The target was a stress-response A/B barrel domain-containing protein from Pseudomonadota, possibly a single domain of it. The binding site covered a mostly helical surface and the strands beside it.

Target sequence: MIRHVVLIRFRSDMSEAQISAIFNELHELEGRLPGLRAITSGRSKSPEKMERGYMHGFVADFDDWDALQAYQDDLQHQNVGAKLVASAESGKEGILCFDIEVIDRAD

Starting minibinder, 80 residues: GPDDIDWESFDDREMLRALRRFMDEGQRARARRRFPSLFAGDEGAPFTEREQAQIALWRQIIREYAALGLPDILAALFYA

Predicted starting complex, target first:
Amino acid sequence: MIRHVVLIRFRSDMSEAQISAIFNELHELEGRLPGLRAITSGRSKSPEKMERGYMHGFVADFDDWDALQAYQDDLQHQNVGAKLVASAESGKEGILCFDIEVIDRAD
Amino acid sequence: GPDDIDWESFDDREMLRALRRFMDEGQRARARRRFPSLFAGDEGAPFTEREQAQIALWRQIIREYAALGLPDILAALFYA
Repeated sequence: MIRHVVLIRFRSDMSEAQISAIFNELHELEGRLPGLRAITSGRSKSPEKMERGYMHGFVADFDDWDALQAYQDDLQHQNVGAKLVASAESGKEGILCFDIEVIDRAD
Repeated sequence: GPDDIDWESFDDREMLRALRRFMDEGQRARARRRFPSLFAGDEGAPFTEREQAQIALWRQIIREYAALGLPDILAALFYA
């Protein structure tokens, strides 16, 4: 399984309602893209307070690297992604992407 | 400079070739998947319907987000 983690520093003029609307557009991909298992999104409520300004994010889980590639190439996803870059503080510098292969643990 | 480029004056192949000059290695690899007709060595082959939809979206993004500057426009075209 591939876990795709995206953390965003949204511009200060972005409201929580506007941010939620963008995440709702991402959630529309669930059930449409083969191998996309789930998307979860939200705002940090971490008591550690170590977000470094990346207060919002989402996690998308994929069956494999091919499913992640299909997501990256999907036009509806690309349209939402452009909106994220345009809404981020300092453009691409306000977006942190982190992809891990989840280690399969034997029981 | 790259921020002064009139992308709307370019035909689709001219636009894609010009954008490619500013892409990093990872972006070029993703562009190759999105535009296989451009990178297949047949410069005269027509773009597929999927490639045409991709070009239309890229033109929309470039037009809509022109104020971002080219590095951020490229990030928007290739959102990670």

All structures and effects on binding were computed rather than measured, with each outcome reflecting a prediction model's assessment of the interface.

Initially, R33 and R34 of binder helix 2 met a polar target patch of Q69, Q72, D73 and Q78. Binder helix 3 laid Q54, L57, I61 and Y65 along the target from L75 to A86. In binder helix 4, D72 hydrogen-bonded to the backbone of target K92, and beyond it the terminal A80 rested on target C97.

## Variant 1: position 72

Replacing D with S at binder position 72 made the predicted interface far less stable. The variant could not be placed reliably on the target. Serine may be too short to keep the aspartate's hydrogen bond to the target K92 backbone.

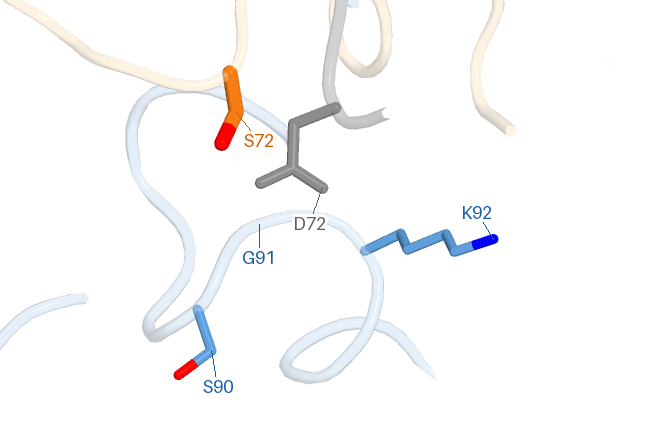
D to S at position 72, with the old side chain gray, the new one orange and target S90, G91 and K92 blue. Only one of the repeated predictions is pictured each time, with dashes for its possible hydrogen bonds; the description keeps to bonds found in a majority of the models.

## Variant 2: positions 53 and 65

With A to Y at position 53 and Y to S at position 65, the predicted advantage lay heavily with the starting design. In helix 3, A53 had only grazed target L75, while Y65 covered target A82 and A86. No dependable pose emerged, and either added bulk or lost packing could have been responsible.

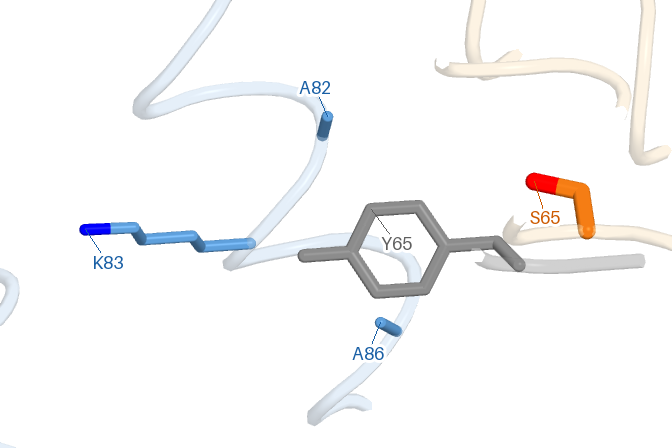
Y to S at position 65, beside target A82, K83 and A86.

## Variant 3: positions 9 and 72

After S to G at position 9 and D to N at position 72, the binder was predicted to hold on far more loosely, with no trustworthy pose. Its loop residue S9 had made no lasting target contact. Suspicion therefore fell on losing the charge of binder D72, though the replacements were not separated.

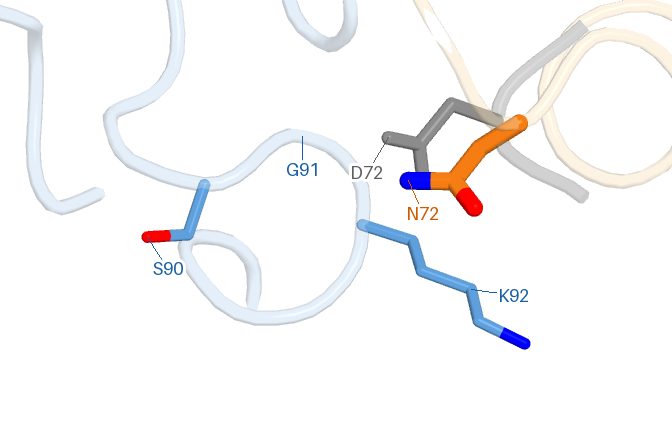
D to N at position 72, overlaid on the earlier pose near target S90, G91 and K92.

## Variant 4: position 34

The prediction placed R to L at position 34 above the starting design, and the replacement was kept. This helix 2 arginine had formed a salt bridge with target D73 and hydrogen bonds to target Q78 and the Q72 backbone. Leucine simply leaned on D73, while binder R30 took over the backbone bond, perhaps offsetting the loss.

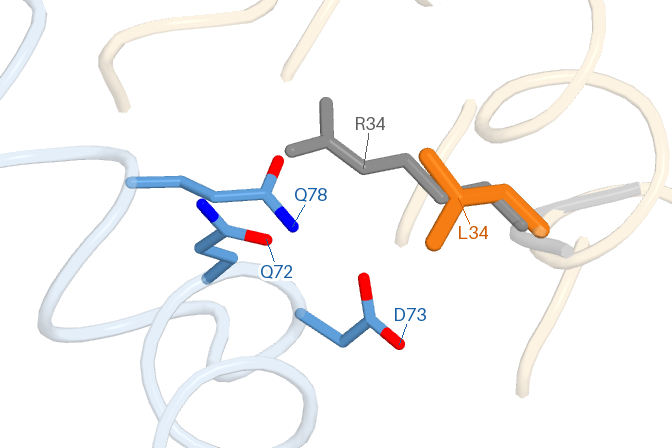
R to L at position 34, with target Q72, D73 and Q78.

## Variant 5: position 80

A to I at position 80 gave a more stable modelled interface and was carried forward. In the best design so far, the terminal alanine's backbone had bonded to target H77. With isoleucine it bonded to target H4 and Y71, and the side chain met target I95. The larger hydrophobic group probably seated the tail better against the strands.

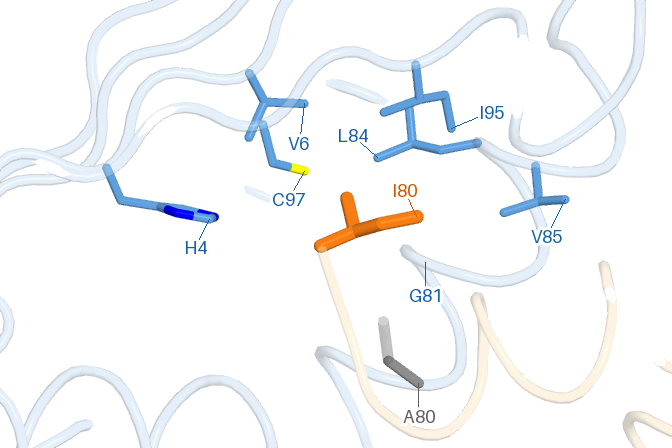
A to I at position 80, with the old binder overlaid on the new pose near target H4, V6, I95 and C97.

## Variant 6: position 57

For L to Y at position 57, predicted binding favored the best design so far. The helix 3 leucine had lain against target L75. Tyrosine kept that contact and added packing and a hydrogen bond with target N79, so the contacts did not explain the decline.

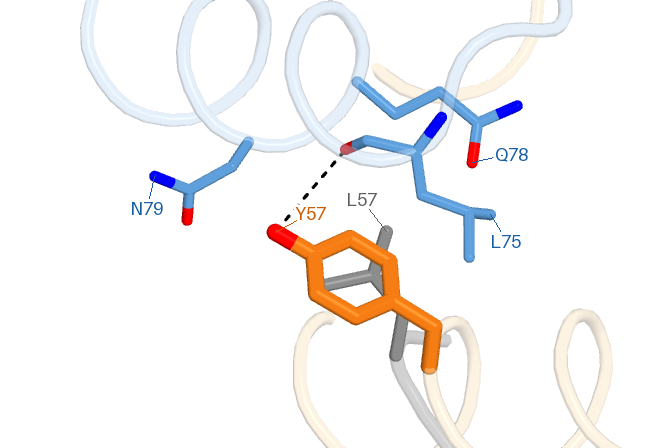
L to Y at position 57, beside target L75, Q78 and N79.

## Variant 7: position 80

After I to V at position 80, the binder was expected to grip more loosely. Valine kept the backbone bonds to target H4 and Y71 and added one to H77, but touched V6 and C97 instead of I95. Binder D72 also lost packing against target V85 and G91, suggesting that the shorter side chain seated this end differently.

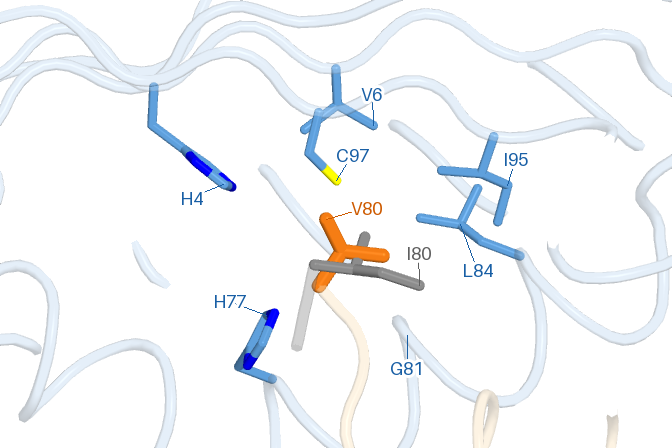
I to V at position 80, among target H4, V6, H77, I95 and C97.

## Variant 8: positions 30 and 78

R to L at position 30 with F to R at position 78 was computed to fall far below the best design so far, and its pose was uncertain. Leucine could not reproduce R30's hydrogen bond to target Q72 or salt bridge with D73. Binder F78 had hardly reached the target, but a charge there might have disturbed helix 4.

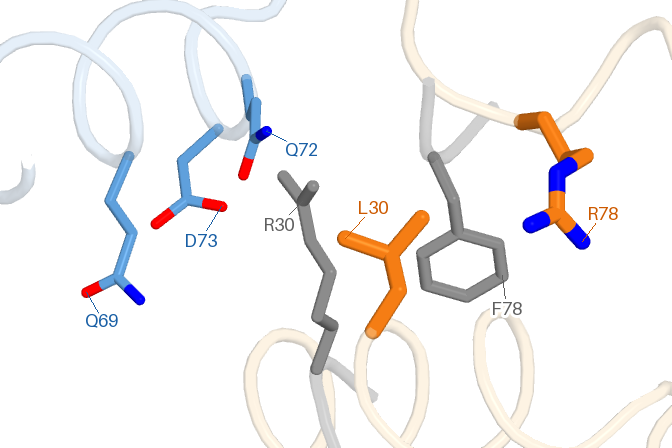
R to L at position 30 and F to R at position 78, near target Q69, Q72 and D73.

## Variant 9: position 77

The predicted interface was less stable after L to N at position 77. The leucine's backbone had hydrogen-bonded to target Q78, whereas asparagine only brushed target Q72, Q78 and A82. Being polar and a poorer helix former, it may have unsettled helix 4.

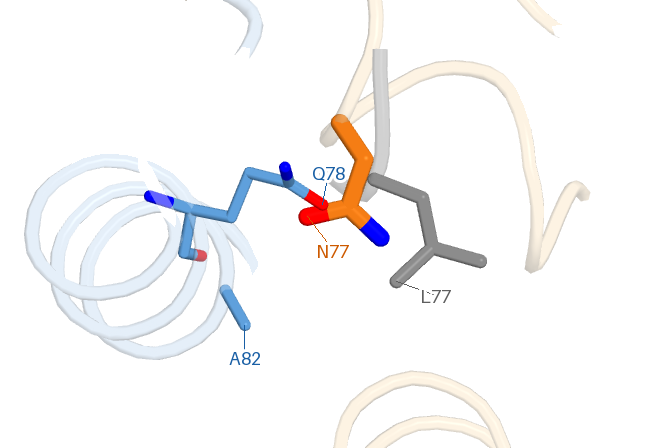
L to N at position 77, with target Q78 and A82.

## Variant 10: position 57

L to W at position 57 left a large predicted advantage with the best design so far. Tryptophan retained packing on target L75, bonded to its backbone and reached N79. However, binder I61 left target A82, and binder R33 lost its salt bridge with target D73, as though the ring had displaced the neighboring interface.

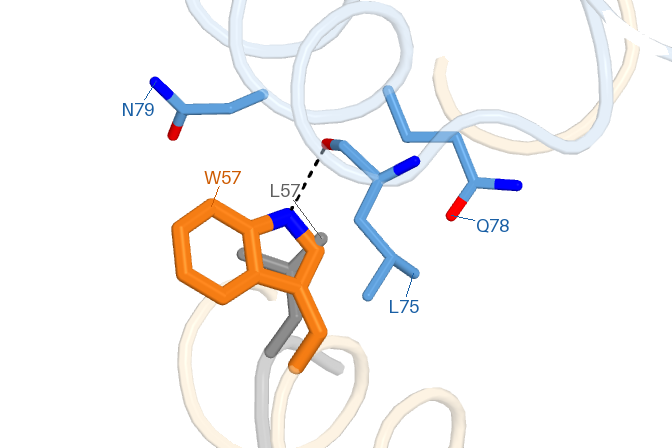
L to W at position 57, beside target L75, Q78 and N79.

## Variant 11: position 80

With I to W at position 80, the modelled hold on the target was far looser. Tryptophan lay on target C97, giving up I95 and the backbone bonds to H4 and Y71. Binder D72 also lost packing on target V85 and K92. The ring was probably too large to sit where isoleucine had.

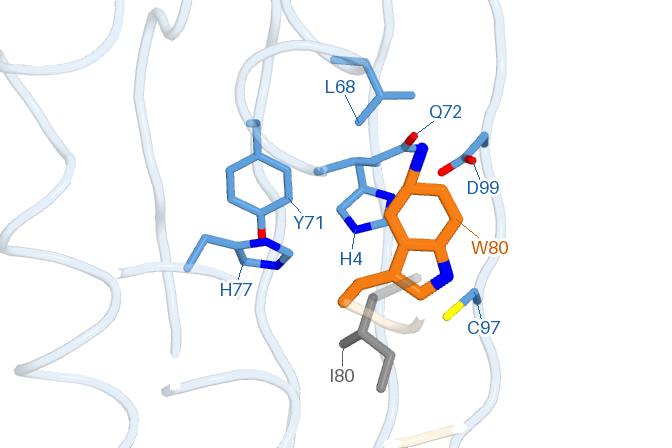
I to W at position 80, near target H4, Y71, H77 and C97.

## Variant 12: positions 60 and 68

Q to R at position 60 with L to M at position 68 came out above the best design so far in the prediction, and both were kept. Binder residue 60 only skimmed target N79 before and after. In the binder's loop, flexible methionine extended the leucine's contact with target A86 to V85. That hydrophobic packing may have helped, but neither replacement was tested alone.

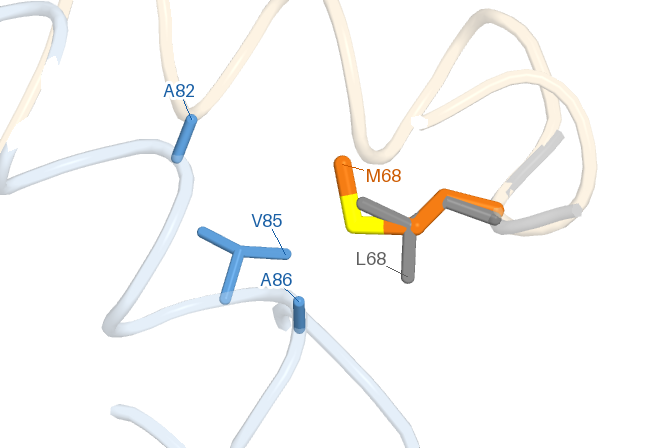
L to M at position 68, with target A82, V85 and A86.

## Variant 13: positions 57 and 80

L to R at position 57 with I to W at position 80 produced a far less stable computed interface and no reliable pose. The old side chains had rested on target L75 and I95, respectively. Tryptophan had already fared badly alone, so the arginine's share remained unknown.

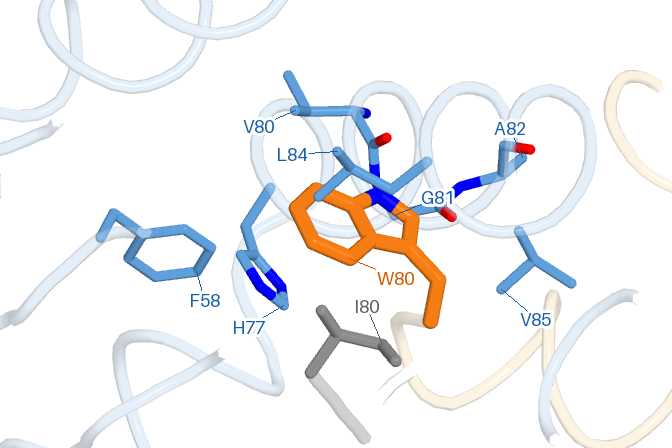
I to W at position 80, overlaid on the earlier pose near target F58, H77, G81 and L84.

## Variant 14: position 34

For L to R at position 34, the predicted advantage went to the variant, which was carried forward. The restored arginine kept the packing on target D73 and regained the salt bridge and the bond to the target Q72 backbone, while binder R30 released D73. The opposite replacement had helped earlier, so the intervening changes at binder positions 60, 68 and 80 may have shifted the preference.

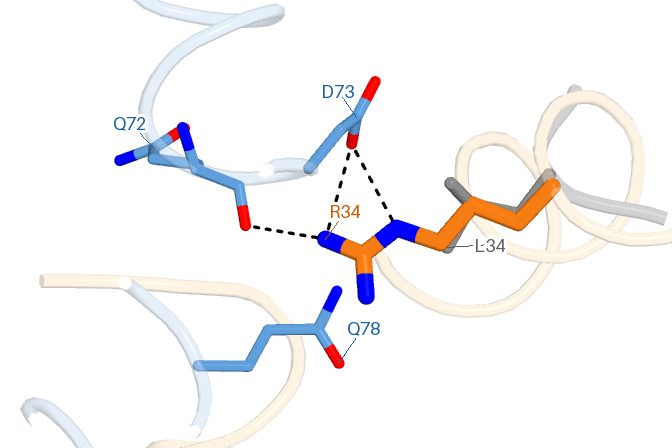
L to R at position 34, with target Q72, D73 and Q78.

## Variant 15: positions 72 and 78

After D to E at position 72 and F to W at position 78, the binder was predicted to hold far more weakly. Aspartate had fitted against target V85, G91 and K92 and bonded to the K92 backbone. Glutamate merely grazed them, suggesting that charge alone was insufficient. The tryptophan lost phenylalanine's faint contact with target Q72 and could also have contributed.

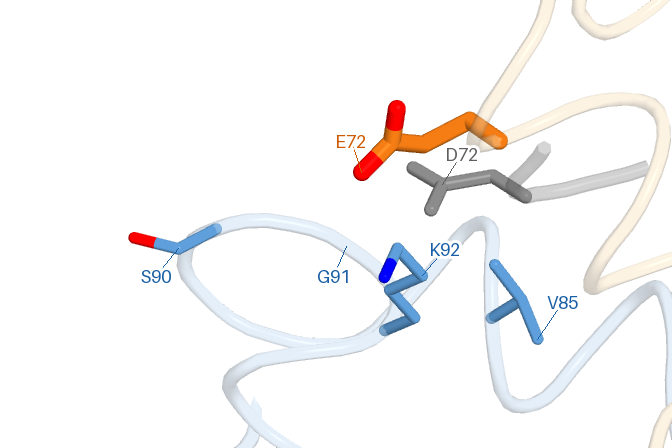
D to E at position 72, near target V85, S90, G91 and K92.

## Variant 16: position 71

The calculation put P to Y at position 71 about level with the best design so far, and it was not adopted. Both helix 4 residues scarcely met target K92. Binder R33 lost its salt bridge and binder D72 its hydrogen bond, so the contacts did not account for the tie.

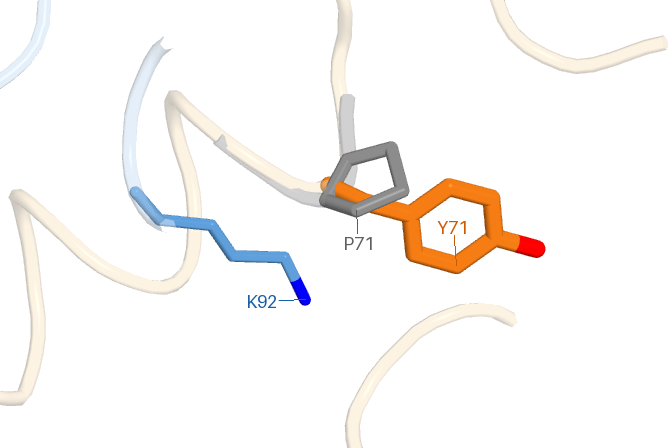
P to Y at position 71, beside target K92.

## Variant 17: position 33

R to G at position 33 left the modelled interface far less stable. Arginine had packed against and hydrogen-bonded to target Q69 and paired with D73, while glycine made no lasting contact. Losing those interactions probably mattered, and glycine may also have loosened helix 2.

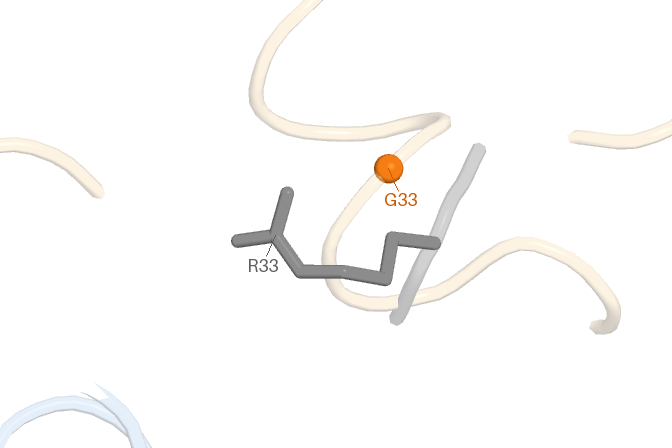
R to G at position 33, with the old binder overlaid on the new pose and no target residue near enough to draw.

## Variant 18: position 65

With Y to F at position 65, predicted binding strongly favored the best design so far. Without its hydroxyl, the ring kept target A86 but traded A82 for V85. Binder R30 and W58 also lost hydrogen bonds to target Q72 and Q78, respectively. The hydroxyl had no evident target partner, so any role in positioning helix 3 was probably indirect.

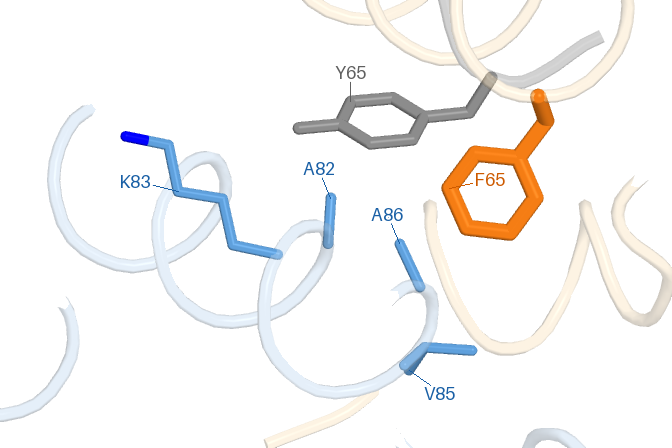
Y to F at position 65, with target A82, K83, V85 and A86.

## Variant 19: positions 34 and 72

After R to L at position 34 and D to G at position 72, the expected grip was far looser. Leucine kept only the packing on target D73. Glycine lost the aspartate's hold on target G91 and K92, and binder I80 lost its backbone bonds to target H4 and Y71. Leucine had served in earlier designs, making glycine the likelier main cause, though both may have contributed.

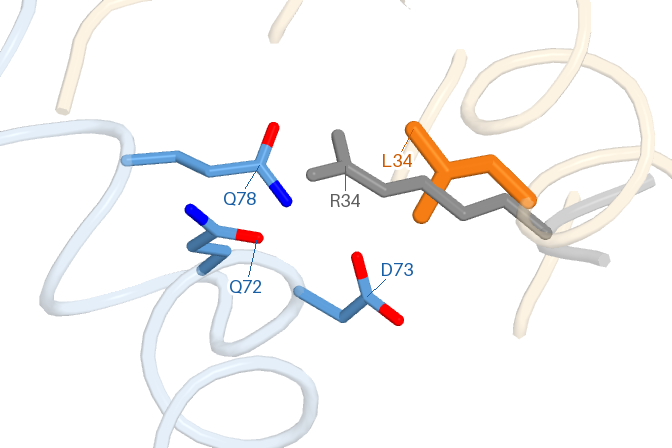
R to L at position 34, near target Q72, D73 and Q78.

## The resulting design

Variant 14 was the best overall, with a confidently modelled interface and far better predicted binding than the start. It carried Q to R at position 60, L to M at position 68 and A to I at position 80, with arginine restored at position 34.

Final sequence: GPDDIDWESFDDREMLRALRRFMDEGQRARARRRFPSLFAGDEGAPFTEREQAQIALWRRIIREYAAMGLPDILAALFYI

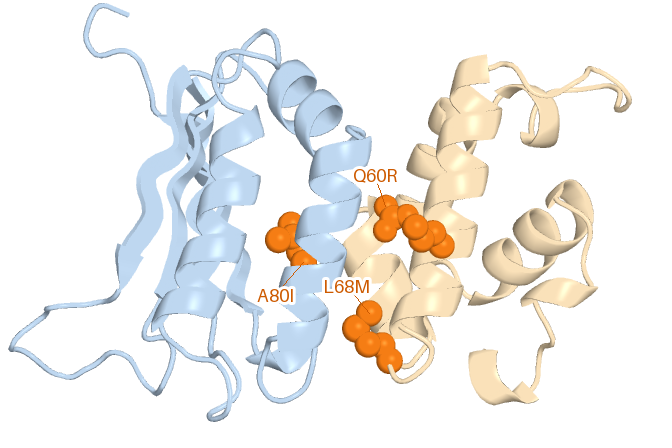
The final complex, with the target pale blue, the binder pale orange and side chains that differ from the start as orange spheres.

## What this target wants

At one end of the site, the predictions favored binder arginines facing target Q69, Q72 and D73. R33 had the clearest support, R30 was replaced only in a pair, and the preference for R34 depended on the rest of the design.

Along the target surface from L75 to A86, they favored leucine at binder position 57 and tyrosine at 65, with Q54, W58, I61 and A76 supplying further, untested contacts. Binder M68, against target V85 and A86, was favored together with R60, which hydrogen-bonded to target N79 in the final model.

Near the binder's C-terminus, the predictions favored a short acidic side chain at position 72, where aspartate met the target K92 backbone. Position 80 did best with a medium-sized hydrophobic one: isoleucine reached target I95 while its backbone bonded to H4 and Y71.

They argued against large aromatics at binder position 57, tryptophan or smaller side chains at 80, glycine at 33, asparagine at 77 and even phenylalanine at 65. Extra local contacts were no guarantee of better predicted binding, particularly when contacts elsewhere were lost.